The target is a DEK C-terminal domain-containing protein from Trichonephila.

Target sequence: MYKNALKEDLIRVVEDLDGTVESTDTIAKLKTKIEKSSTFESDPDFVKTLIQNCIDERVSRNEREATLEKQKVELA

Starting antibody Fv, with its heavy chain (HC) and light chain (LC) each numbered sequentially: VH: EVQLVESGGGLVQPGGSLRLSCAASGFTFSSYMMVWVRQAPGKGLEWVAFILGKSGFAYYADTMKGRFTISRDNSKNTLYLQMNSLRAEDTAVYYCTRHNYKTQIWDVWGQGTLVTVSS VL: DIQMTQSPSSLSASVGDRVTITCSASSSVSDVYWYQQKPGKSPKPWIYRTSNLESGVPSRFSGSGSGTDFTLTISSLQPEDFATYYCQHHKLGSPTFGQGTKVEIK

In silico complex, binder last:
């Protein structure tokens, strides 16, 4: 379920599940918060999809930012 | 008080477009998953789409076939439904509603806005 | 893709009768959610997680069931219970309503 997830992805998932994220939360703690959520209890497959959507959006965002940075360097 | 108020319904010809709005007040809008549900005259309730509060990821019923787009503007506490390529079977009252994360029920509903698709 | 089938589609009953509405899922679900809708009004949340009454719902209502078969029961029907009742599931992030059961008072 968490393959290729970074801590930032898990933070976004916890927040979408109406969870509270603390600055001291570890990856292990964030996984526990996800798995104890009412949404996970009701529909664990949806939560798996949400984790993957957070990962995919991060990757897409990073690709856009790299492309934009390359364009800025070429114009300089 | 917690309120949801839909607007933007009306009469439109087949193939036309319409954008519905849902104004939210009395709660922290950005913290809630929001939902569109429709009801054709004399028929049952049909889920249309929902959108997550923080990420903004959107999910749609298969029957939409990519014609409808749910969105939100958290700075304006407003939920939207963009409807394109409208058909007669899209004629319905459209409700916005709020998902309760503790109970998982949709606990607050607007009064609805009527969309009529007719030649 | 889970279909929800309610039975009966409509019924007429007398004040004081015991009324039972069933909701059958095409495959197993964790819980169902019930909504009450009166003519010309928005749906109201009624029963969550199969058996828990929403605030303000009279104690004559109850919900039960598991797996594929769920019920809403009114122990002693009152005139204000005239409405259409919808069941709903939330599985695979694809919520689906039953077709509704219309309850009329005779």
């Amino acid at each position: 379920m968490y393959k290729n997830a970074l801590k930032e992805d898990l933070i976004r998932v916890v927040e979408d599940l109406d969870g509270t994220v603390e600055s001291t939360d570890t990856i292990a703690k964030l996984k526990t918060k996800i798995e104890k959520s009412s949404t996970f209890e009701s529909d664990p497959d949806f939560v798996k999809t949400l984790i993957q959507n957070c990962i995919d959006e991060r990757v897409s965002r990073n690709e856009r930012e790299a492309t934009l940075e390359k364009q800025k360097v070429e114009l300089a | 008080e917690v309120q949801l108020v839909e607007s933007g319904g009306g009469l439109v010809q087949p193939g036309g477009s319409l954008r519905l709005s849902c104004a939210a007040s009395g709660f922290t809008f950005s913290s809630y998953m929001m939902v569109w549900v429709r009801q054709a005259p004399g028929k049952g309730l049909e889920w249309v789409a929902f959108i997550l509060g923080k990420s903004g990821f959107a999910y749609y019923a298969d029957t939409m076939k990519g014609r409808f787009t749910i969105s939100r503007d958290n700075s304006k506490n407003t939920l939207y439904l963009q409807m394109n390529s409208l058909r007669a079977e899209d004629t319905a009252v459209y409700y916005c509603t709020r998902h309760n994360y503790k109970t998982q029920i949709w606990d607050v509903w607007g009064q609805g806005t009527l969309v009529t698709v007719s030649s | 893709d889970i279909q929800m089938t309610q039975s009966p589609s409509s019924l007429s009953a007398s004040v004081g009768d015991r009324v039972t509405i069933t909701c059958s899922a095409s495959s197993s679900v964790s819980d169902v959610y019930w909504y009450q809708q009166k003519p010309g009004k928005s749906p109201k949340p009624w029963i969550y997680r199969t058996s828990n009454l929403e605030s303000g719902v009279p104690s004559r209502f109850s919900g039960s069931g598991s797996g594929t078969d769920f019920t809403l029961t009114i122990s002693s029907l009152q005139p204000e219970d005239f409405a259409t009742y919808y069941c709903q599931h939330h599985k695979l992030g694809s919520p689906t309503f039953g077709q509704g059961t219309k309850v009329e008072i005779k």

All structures and outcomes here are computed predictions, with no binding measurements behind them.

Problem: How does a variant with HC K102H, HC Q104G and LC G93N stack up against the starting design, our baseline?

Solution: Far behind on predicted binding. In the baseline, HC Gln104 rests against the target's Ser38 and Thr39, HC Lys102 grazes Ser38, and the LC Gly93 backbone hydrogen-bonds to Asp43. (Residues without HC or LC belong to the target.) The variant cannot be placed reliably, so the cause is unclear.

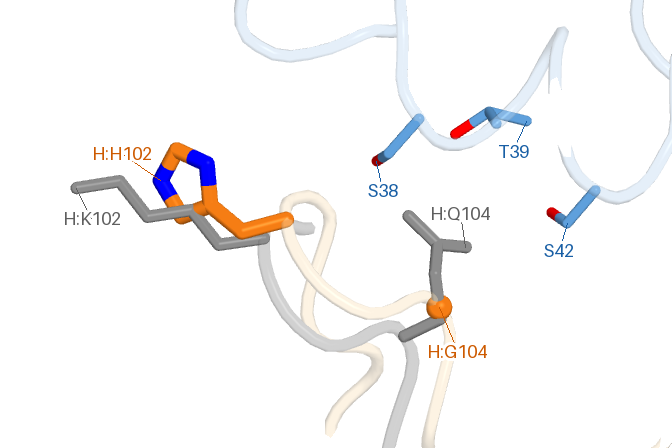
HC Q104G and K102H near Ser38, Thr39 and Ser42, with old side chains gray, new ones orange and target residues blue. Here and below, any dashes link polar atoms that lie close in one sampled model; the description keeps to bonds found in a majority of the models.

Problem: Is a variant with HC F50Y and LC K91R predicted to bind more weakly than the baseline, or more strongly?

Solution: Much more weakly, the prediction says. HC Phe50 normally meets Phe46, while LC Lys91 only brushes Asp43. An added hydroxyl may suit that greasy aromatic contact poorly, but no dependable structure emerges to check.

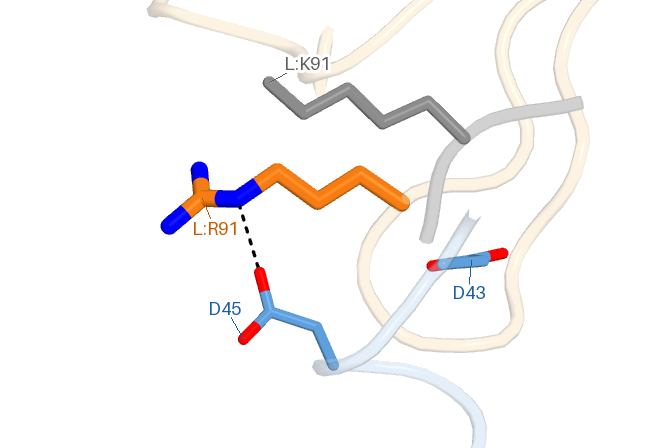
LC K91R near Asp43 and Asp45.

Problem: Good or bad for predicted binding: HC G53R with HC S55M?

Solution: Neither, as modelled. In CDR-H2, HC Arg53 adds hydrogen bonds to the Glu15 backbone and Asp16. HC Met55 trades serine's side-chain bond to Asp16 for packing against Arg12, Val13, Asp16, Leu50 and Cys54, and HC Leu52 loses Phe46. Gains and losses may cancel.

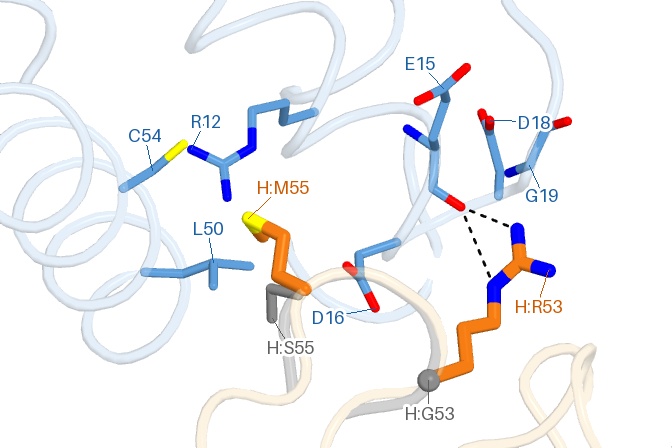
HC S55M and G53R around Arg12, Glu15 and Asp16.

Problem: Does a variant with HC F57Y and HC Q104S gain or lose computed affinity?

Solution: It loses a lot of predicted affinity. The baseline's HC Phe57 lies along a helix, against Leu50, Asn53, Cys54 and Glu57. Making that ring more polar or shortening HC Gln104 could be responsible; the variant's placement is too uncertain to say.

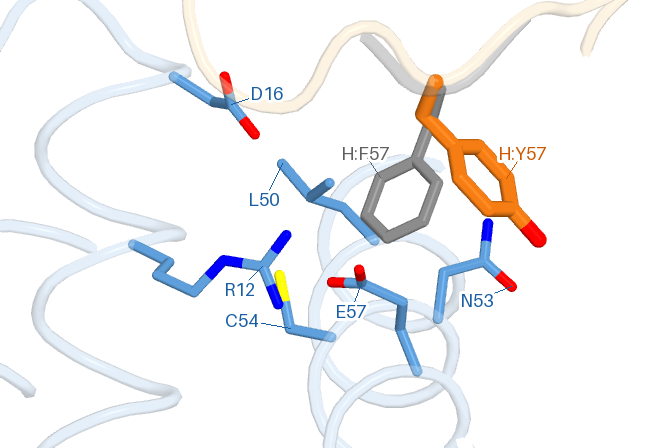
HC F57Y, overlaid on the baseline pose, near Leu50, Asn53, Cys54 and Glu57.

Problem: If we made HC L52A with HC Y59W, would the antibody be expected to lose its grip?

Solution: No, its computed grip stays about the same. HC Ala52 keeps Asp16 but no longer reaches Phe46 or Leu50. HC Trp59 still meets Phe46, without tyrosine's hydrogen bond to Asn53. Those lost contacts appear dispensable.

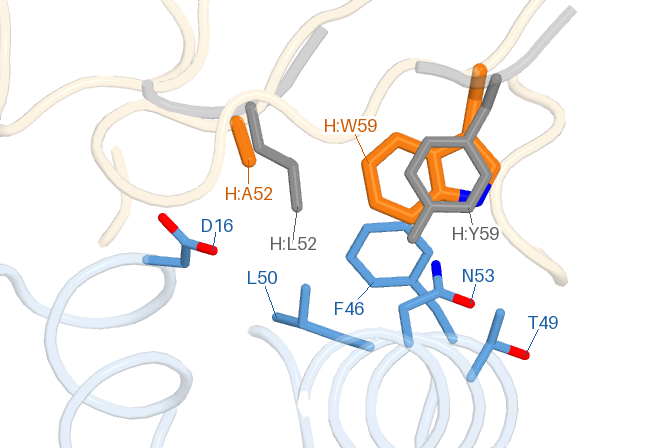
HC Y59W and L52A near Asp16, Phe46, Leu50 and Asn53.

Problem: Do HC L52K, S55D and Q104S together weaken or strengthen predicted binding?

Solution: They weaken it sharply in the model, which finds no trustworthy arrangement. Plausibly, lysine's charge is unwelcome near Phe46 and Leu50, and aspartate repels Asp16, which HC Ser55 hydrogen-bonds. HC Gln104 is also shortened, so the blame cannot be assigned.

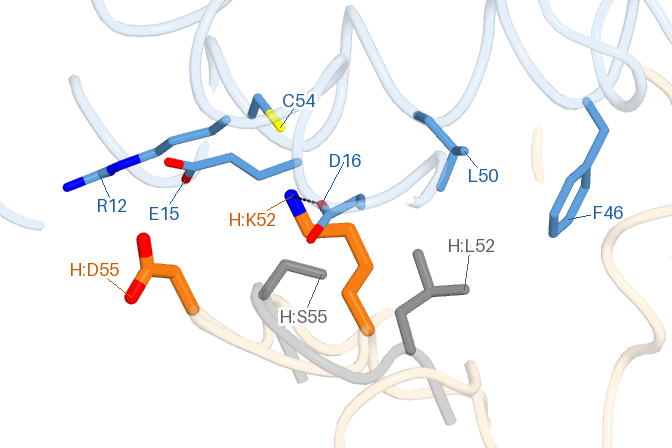
HC L52K and S55D near Asp16, Phe46 and Leu50.

Problem: Where does HC L52T with LC S30Q stand against the baseline?

Solution: Ahead on predicted binding, and it becomes the baseline. HC Thr52 gives up Phe46 and Leu50 but keeps Asp16, while HC Met33 now meets Phe46 and HC Ser55 gains a hydrogen bond to Arg12. In CDR-L1, LC Gln30 hydrogen-bonds to the Glu41 backbone, which the shorter serine scarcely approached. Either mutation could supply the gain.

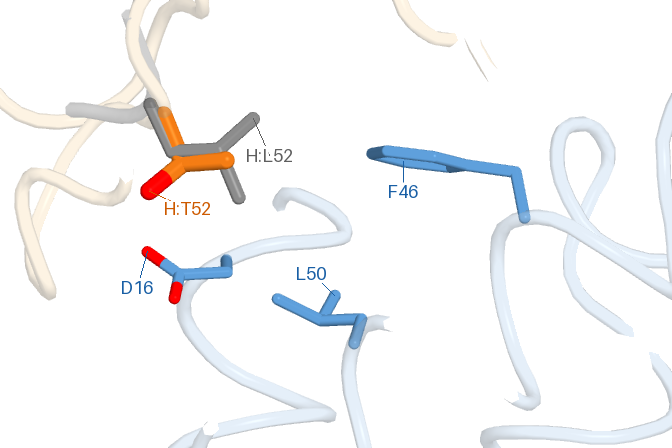
HC L52T near Asp16, Phe46 and Leu50.

Problem: Would a variant with HC F57R, HC Q104G and LC G93M be expected to bind more weakly or more strongly?

Solution: Much more weakly, by prediction. HC Arg57 forms a salt bridge with Glu57, but abandons Leu50 and Cys54 and sits near the like-charged Arg12. HC Gly104 loses Ser38 and Thr39, and LC Met93 swaps the Asp43 backbone bond for contact with Thr49 and Asn53. The salt bridge apparently cannot cover these losses.

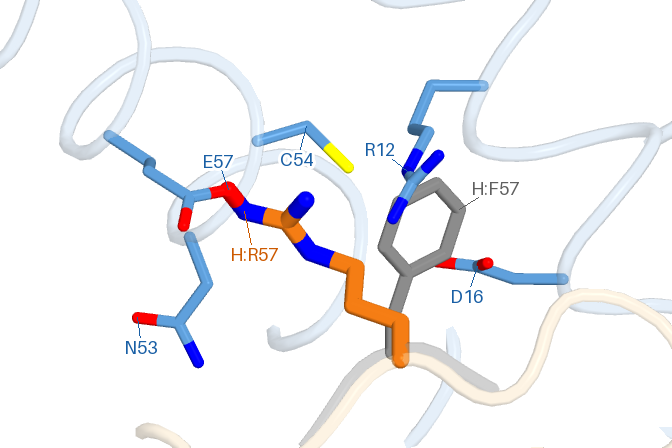
HC F57R near Arg12, Asn53 and Glu57, with the baseline overlaid on the new pose.

Problem: Is HC Y101L with LC H90G good or bad for modelled binding?

Solution: Good, by prediction, and both carry forward. In CDR-H3, HC Leu101 keeps tyrosine's contacts with Leu17 and Asp18, though not its backbone bond to Ser38. LC Gly90 makes a backbone hydrogen bond to Ser42, where histidine only skimmed Asp43, and LC Leu92 shifts from Asp45 to Phe46. Removing bulk may let CDR-L3 settle closer.

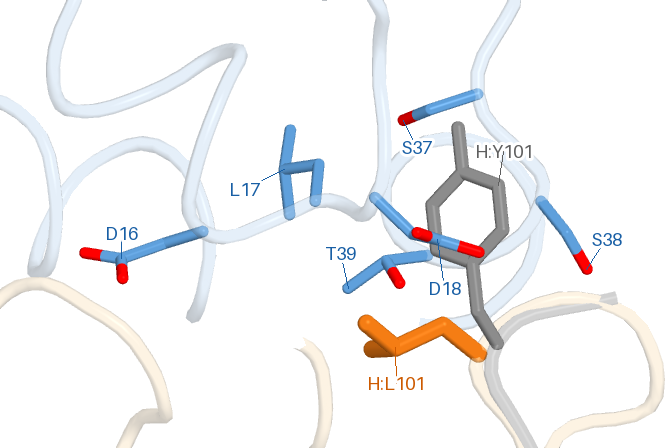
HC Y101L near Leu17, Asp18 and Ser38.

Problem: Is predicted affinity gained or lost with HC F57D and HC L101G?

Solution: Lost, by a wide computed margin. HC Asp57 hydrogen-bonds to Asn53 but gives up the ring's other contacts, and HC Gly101 has no side chain to offer Leu17. Stripping hydrophobic contact from both sites is the likely cost.

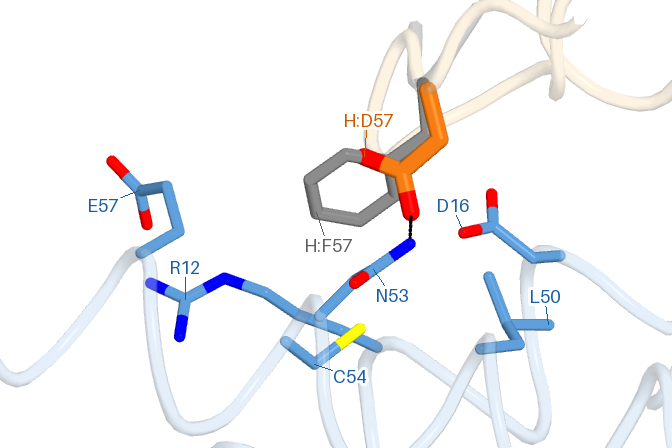
HC F57D near Leu50, Asn53, Cys54 and Glu57.

Problem: Would HC K54Y with HC S55L be expected to loosen the antibody's grip?

Solution: Yes, the modelled grip loosens. HC Tyr54 leans on Asp16 instead of Glu15, removing a positive charge from an acidic patch. HC Leu55 reaches Leu50 and Cys54 but loses serine's side-chain bonds to Arg12 and Asp16. Since methionine was tolerated there alongside HC Arg53, the lost charge may matter too.

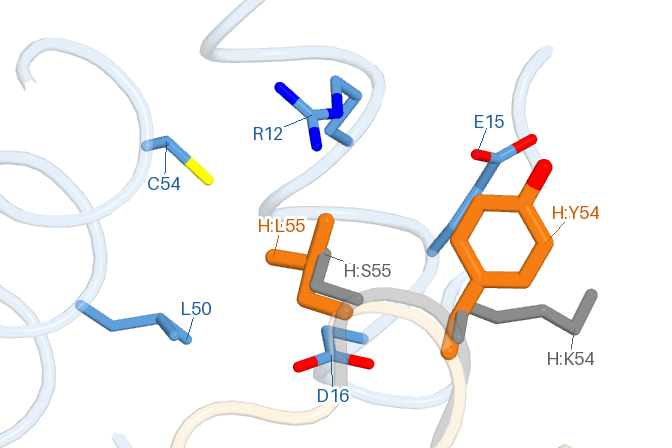
HC S55L and K54Y near Arg12, Glu15 and Asp16.

Problem: Does HC F57D with LC G93V weaken or strengthen computed binding?

Solution: It greatly weakens predicted binding. HC Asp57 again holds only Asn53, and HC Ser55 again loses its bond to Arg12. LC Val93 trades the Asp43 backbone bond for contact with Phe46. Similar losses with different partners cast suspicion on HC F57D.

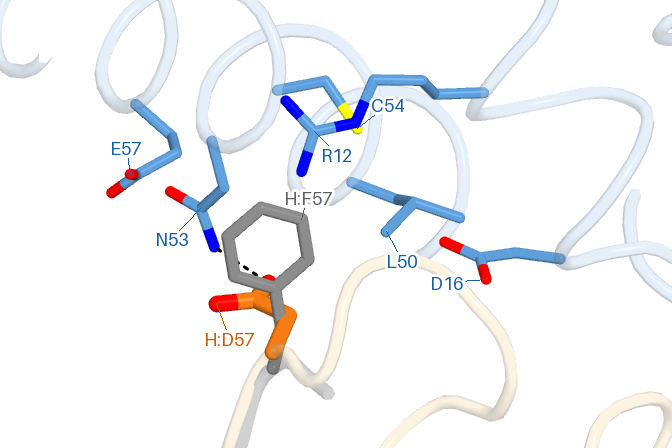
HC F57D near Arg12, Asn53 and Glu57.

Problem: How does the combination of HC T52V, HC F57I and LC L92I compare with the baseline?

Solution: It falls behind in the prediction. HC Val52 adds Leu50, and LC Ile92 keeps Asp43 and Phe46. HC Ile57 retains Asn53 and Cys54 but misses Arg12, Leu50 and Glu57, suggesting that a branched hydrophobe only partly replaces the broad ring.

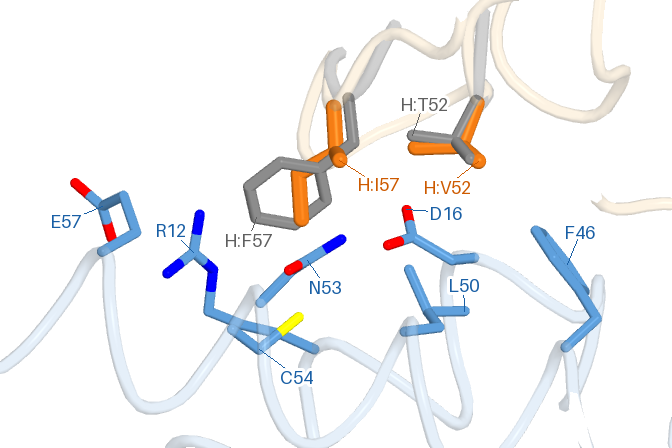
HC F57I and T52V near Asp16, Leu50, Asn53 and Cys54.

Problem: Is a variant with HC F57R and LC Q30F predicted to bind more weakly or more strongly?

Solution: Far more weakly, the model expects. HC Arg57 again pairs with Glu57 and loses Leu50. LC Phe30 lies against Ser42 and Pro44, but its ring cannot make glutamine's hydrogen bond to the Glu41 backbone. Both changes may contribute.

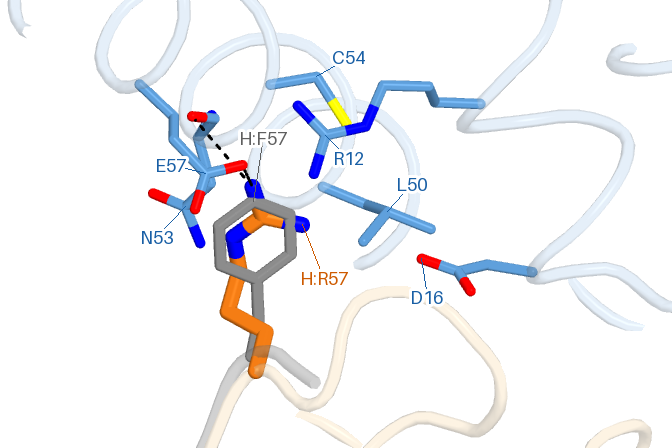
HC F57R near Leu50, Asn53 and Glu57.

Problem: Good or bad for predicted binding: HC M33F, HC S55Q and LC G93L?

Solution: Good, as computed, and all three join the baseline. In CDR-H1, HC Phe33 keeps methionine's Phe46 contact and adds Asp16. HC Gln55 loses serine's side-chain bond to Asp16, but its longer reach allows hydrogen bonds to Glu15 and to both the side chain and backbone of Arg12. LC Leu93 exchanges the Asp43 backbone bond for packing against Phe46 and Thr49. The gain may come from fuller cover of Phe46, the richer polar network, or both.

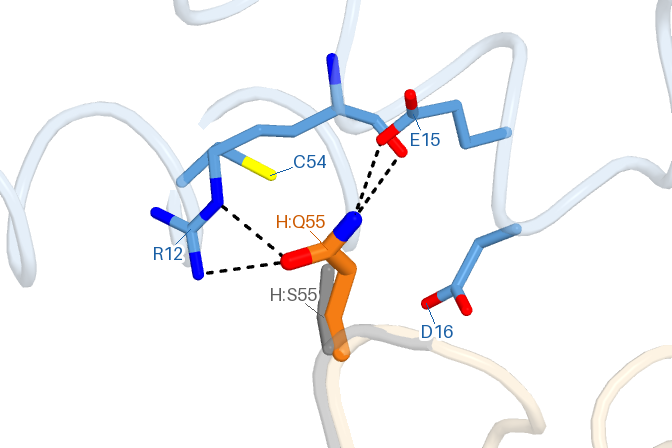
HC S55Q among Arg12, Glu15, Asp16 and Cys54.

Problem: Does a variant with HC F33I and LC G90F gain or lose modelled affinity?

Solution: Neither; predicted affinity holds roughly steady, and the baseline stays. HC Ile33 drops Asp16 but keeps Phe46, so an aromatic ring seems optional there. LC Phe90, like the glycine it replaces, makes only glancing contact with Asp43, so small size is apparently not required in this design.

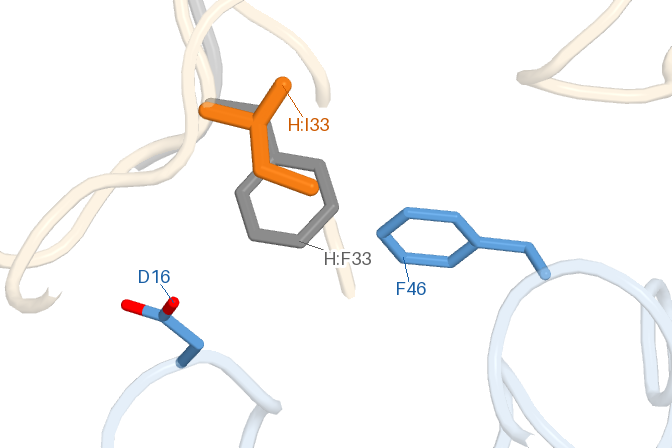
HC F33I near Asp16 and Phe46.

Problem: Would the antibody be expected to lose its grip with HC F50L, LC L92D and LC L93F?

Solution: Yes, its predicted grip loosens greatly. HC Leu50 no longer holds Phe46, and LC Asp92 loses both Phe46 and the backbone bond to Asp43. LC Phe93 adds the target's Leu50, but that apparently cannot make up for the thinner packing around Phe46.

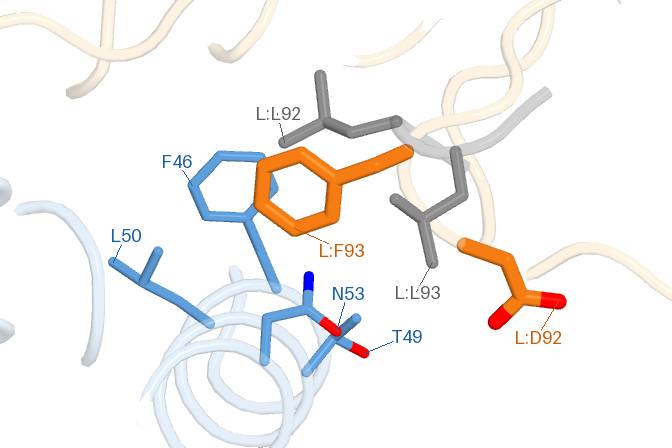
LC L93F and L92D near Phe46, Thr49 and Leu50, with the baseline overlaid on the new pose.

Problem: Does HC F33E with HC Q104L weaken or strengthen predicted binding?

Solution: It weakens modelled binding severely, and the antibody shifts position. HC Glu33 nearly loses Phe46, and its charge probably suits neither that ring nor Asp16. HC Leu104 cannot make glutamine's hydrogen bonds to Ser38 and Thr39, and ends up against Glu57.

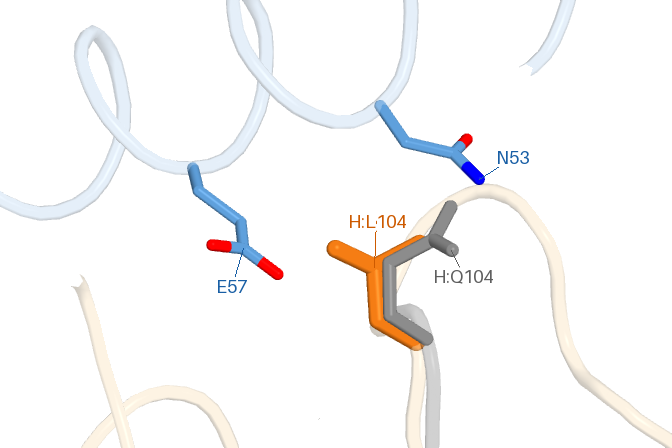
HC Q104L near Asn53 and Glu57, with the baseline overlaid on the new pose.

The best design comes from round 15 and carries HC M33F, L52T, S55Q and Y101L with LC S30Q, H90G and G93L. Its interface is confidently modelled, and it is predicted to bind far better than the start.

Final sequence: VH: EVQLVESGGGLVQPGGSLRLSCAASGFTFSSYFMVWVRQAPGKGLEWVAFITGKQGFAYYADTMKGRFTISRDNSKNTLYLQMNSLRAEDTAVYYCTRHNLKTQIWDVWGQGTLVTVSS VL: DIQMTQSPSSLSASVGDRVTITCSASSSVQDVYWYQQKPGKSPKPWIYRTSNLESGVPSRFSGSGSGTDFTLTISSLQPEDFATYYCQHGKLLSPTFGQGTKVEIK

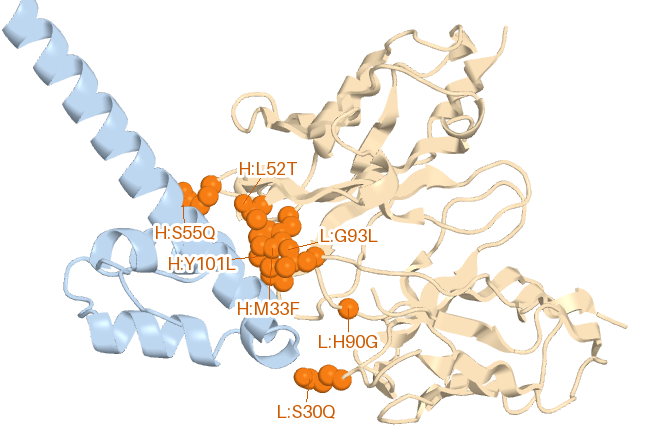
The final complex, with the target pale blue, the antibody pale orange and mutated side chains as orange spheres.

So what does this target want? Mutations always came in groups, so single-position preferences are inferences. The predictions favor hydrophobic side chains around Phe46: phenylalanine or isoleucine at HC 33, phenylalanine at HC 50, and leucines at LC 92 and 93, with an aromatic at HC 59. They also favor HC Phe57 along the Leu50 to Glu57 helix face, and HC Leu101 against Leu17.

Elsewhere, they favor hydrogen bonds. HC Thr52, Gln55 and the CDR-H2 backbone engage Arg12, Glu15 and Asp16, with HC Lys54 alongside. HC Gln104 holds Ser38 and Thr39, and LC Gln30 reaches the Glu41 backbone.

The changes to avoid are charges beside Phe46, acids facing Asp16, and replacement of HC Phe50, Phe57 or Gln104. Every variant that alters one of those three is predicted to bind more weakly, even when it gains a salt bridge.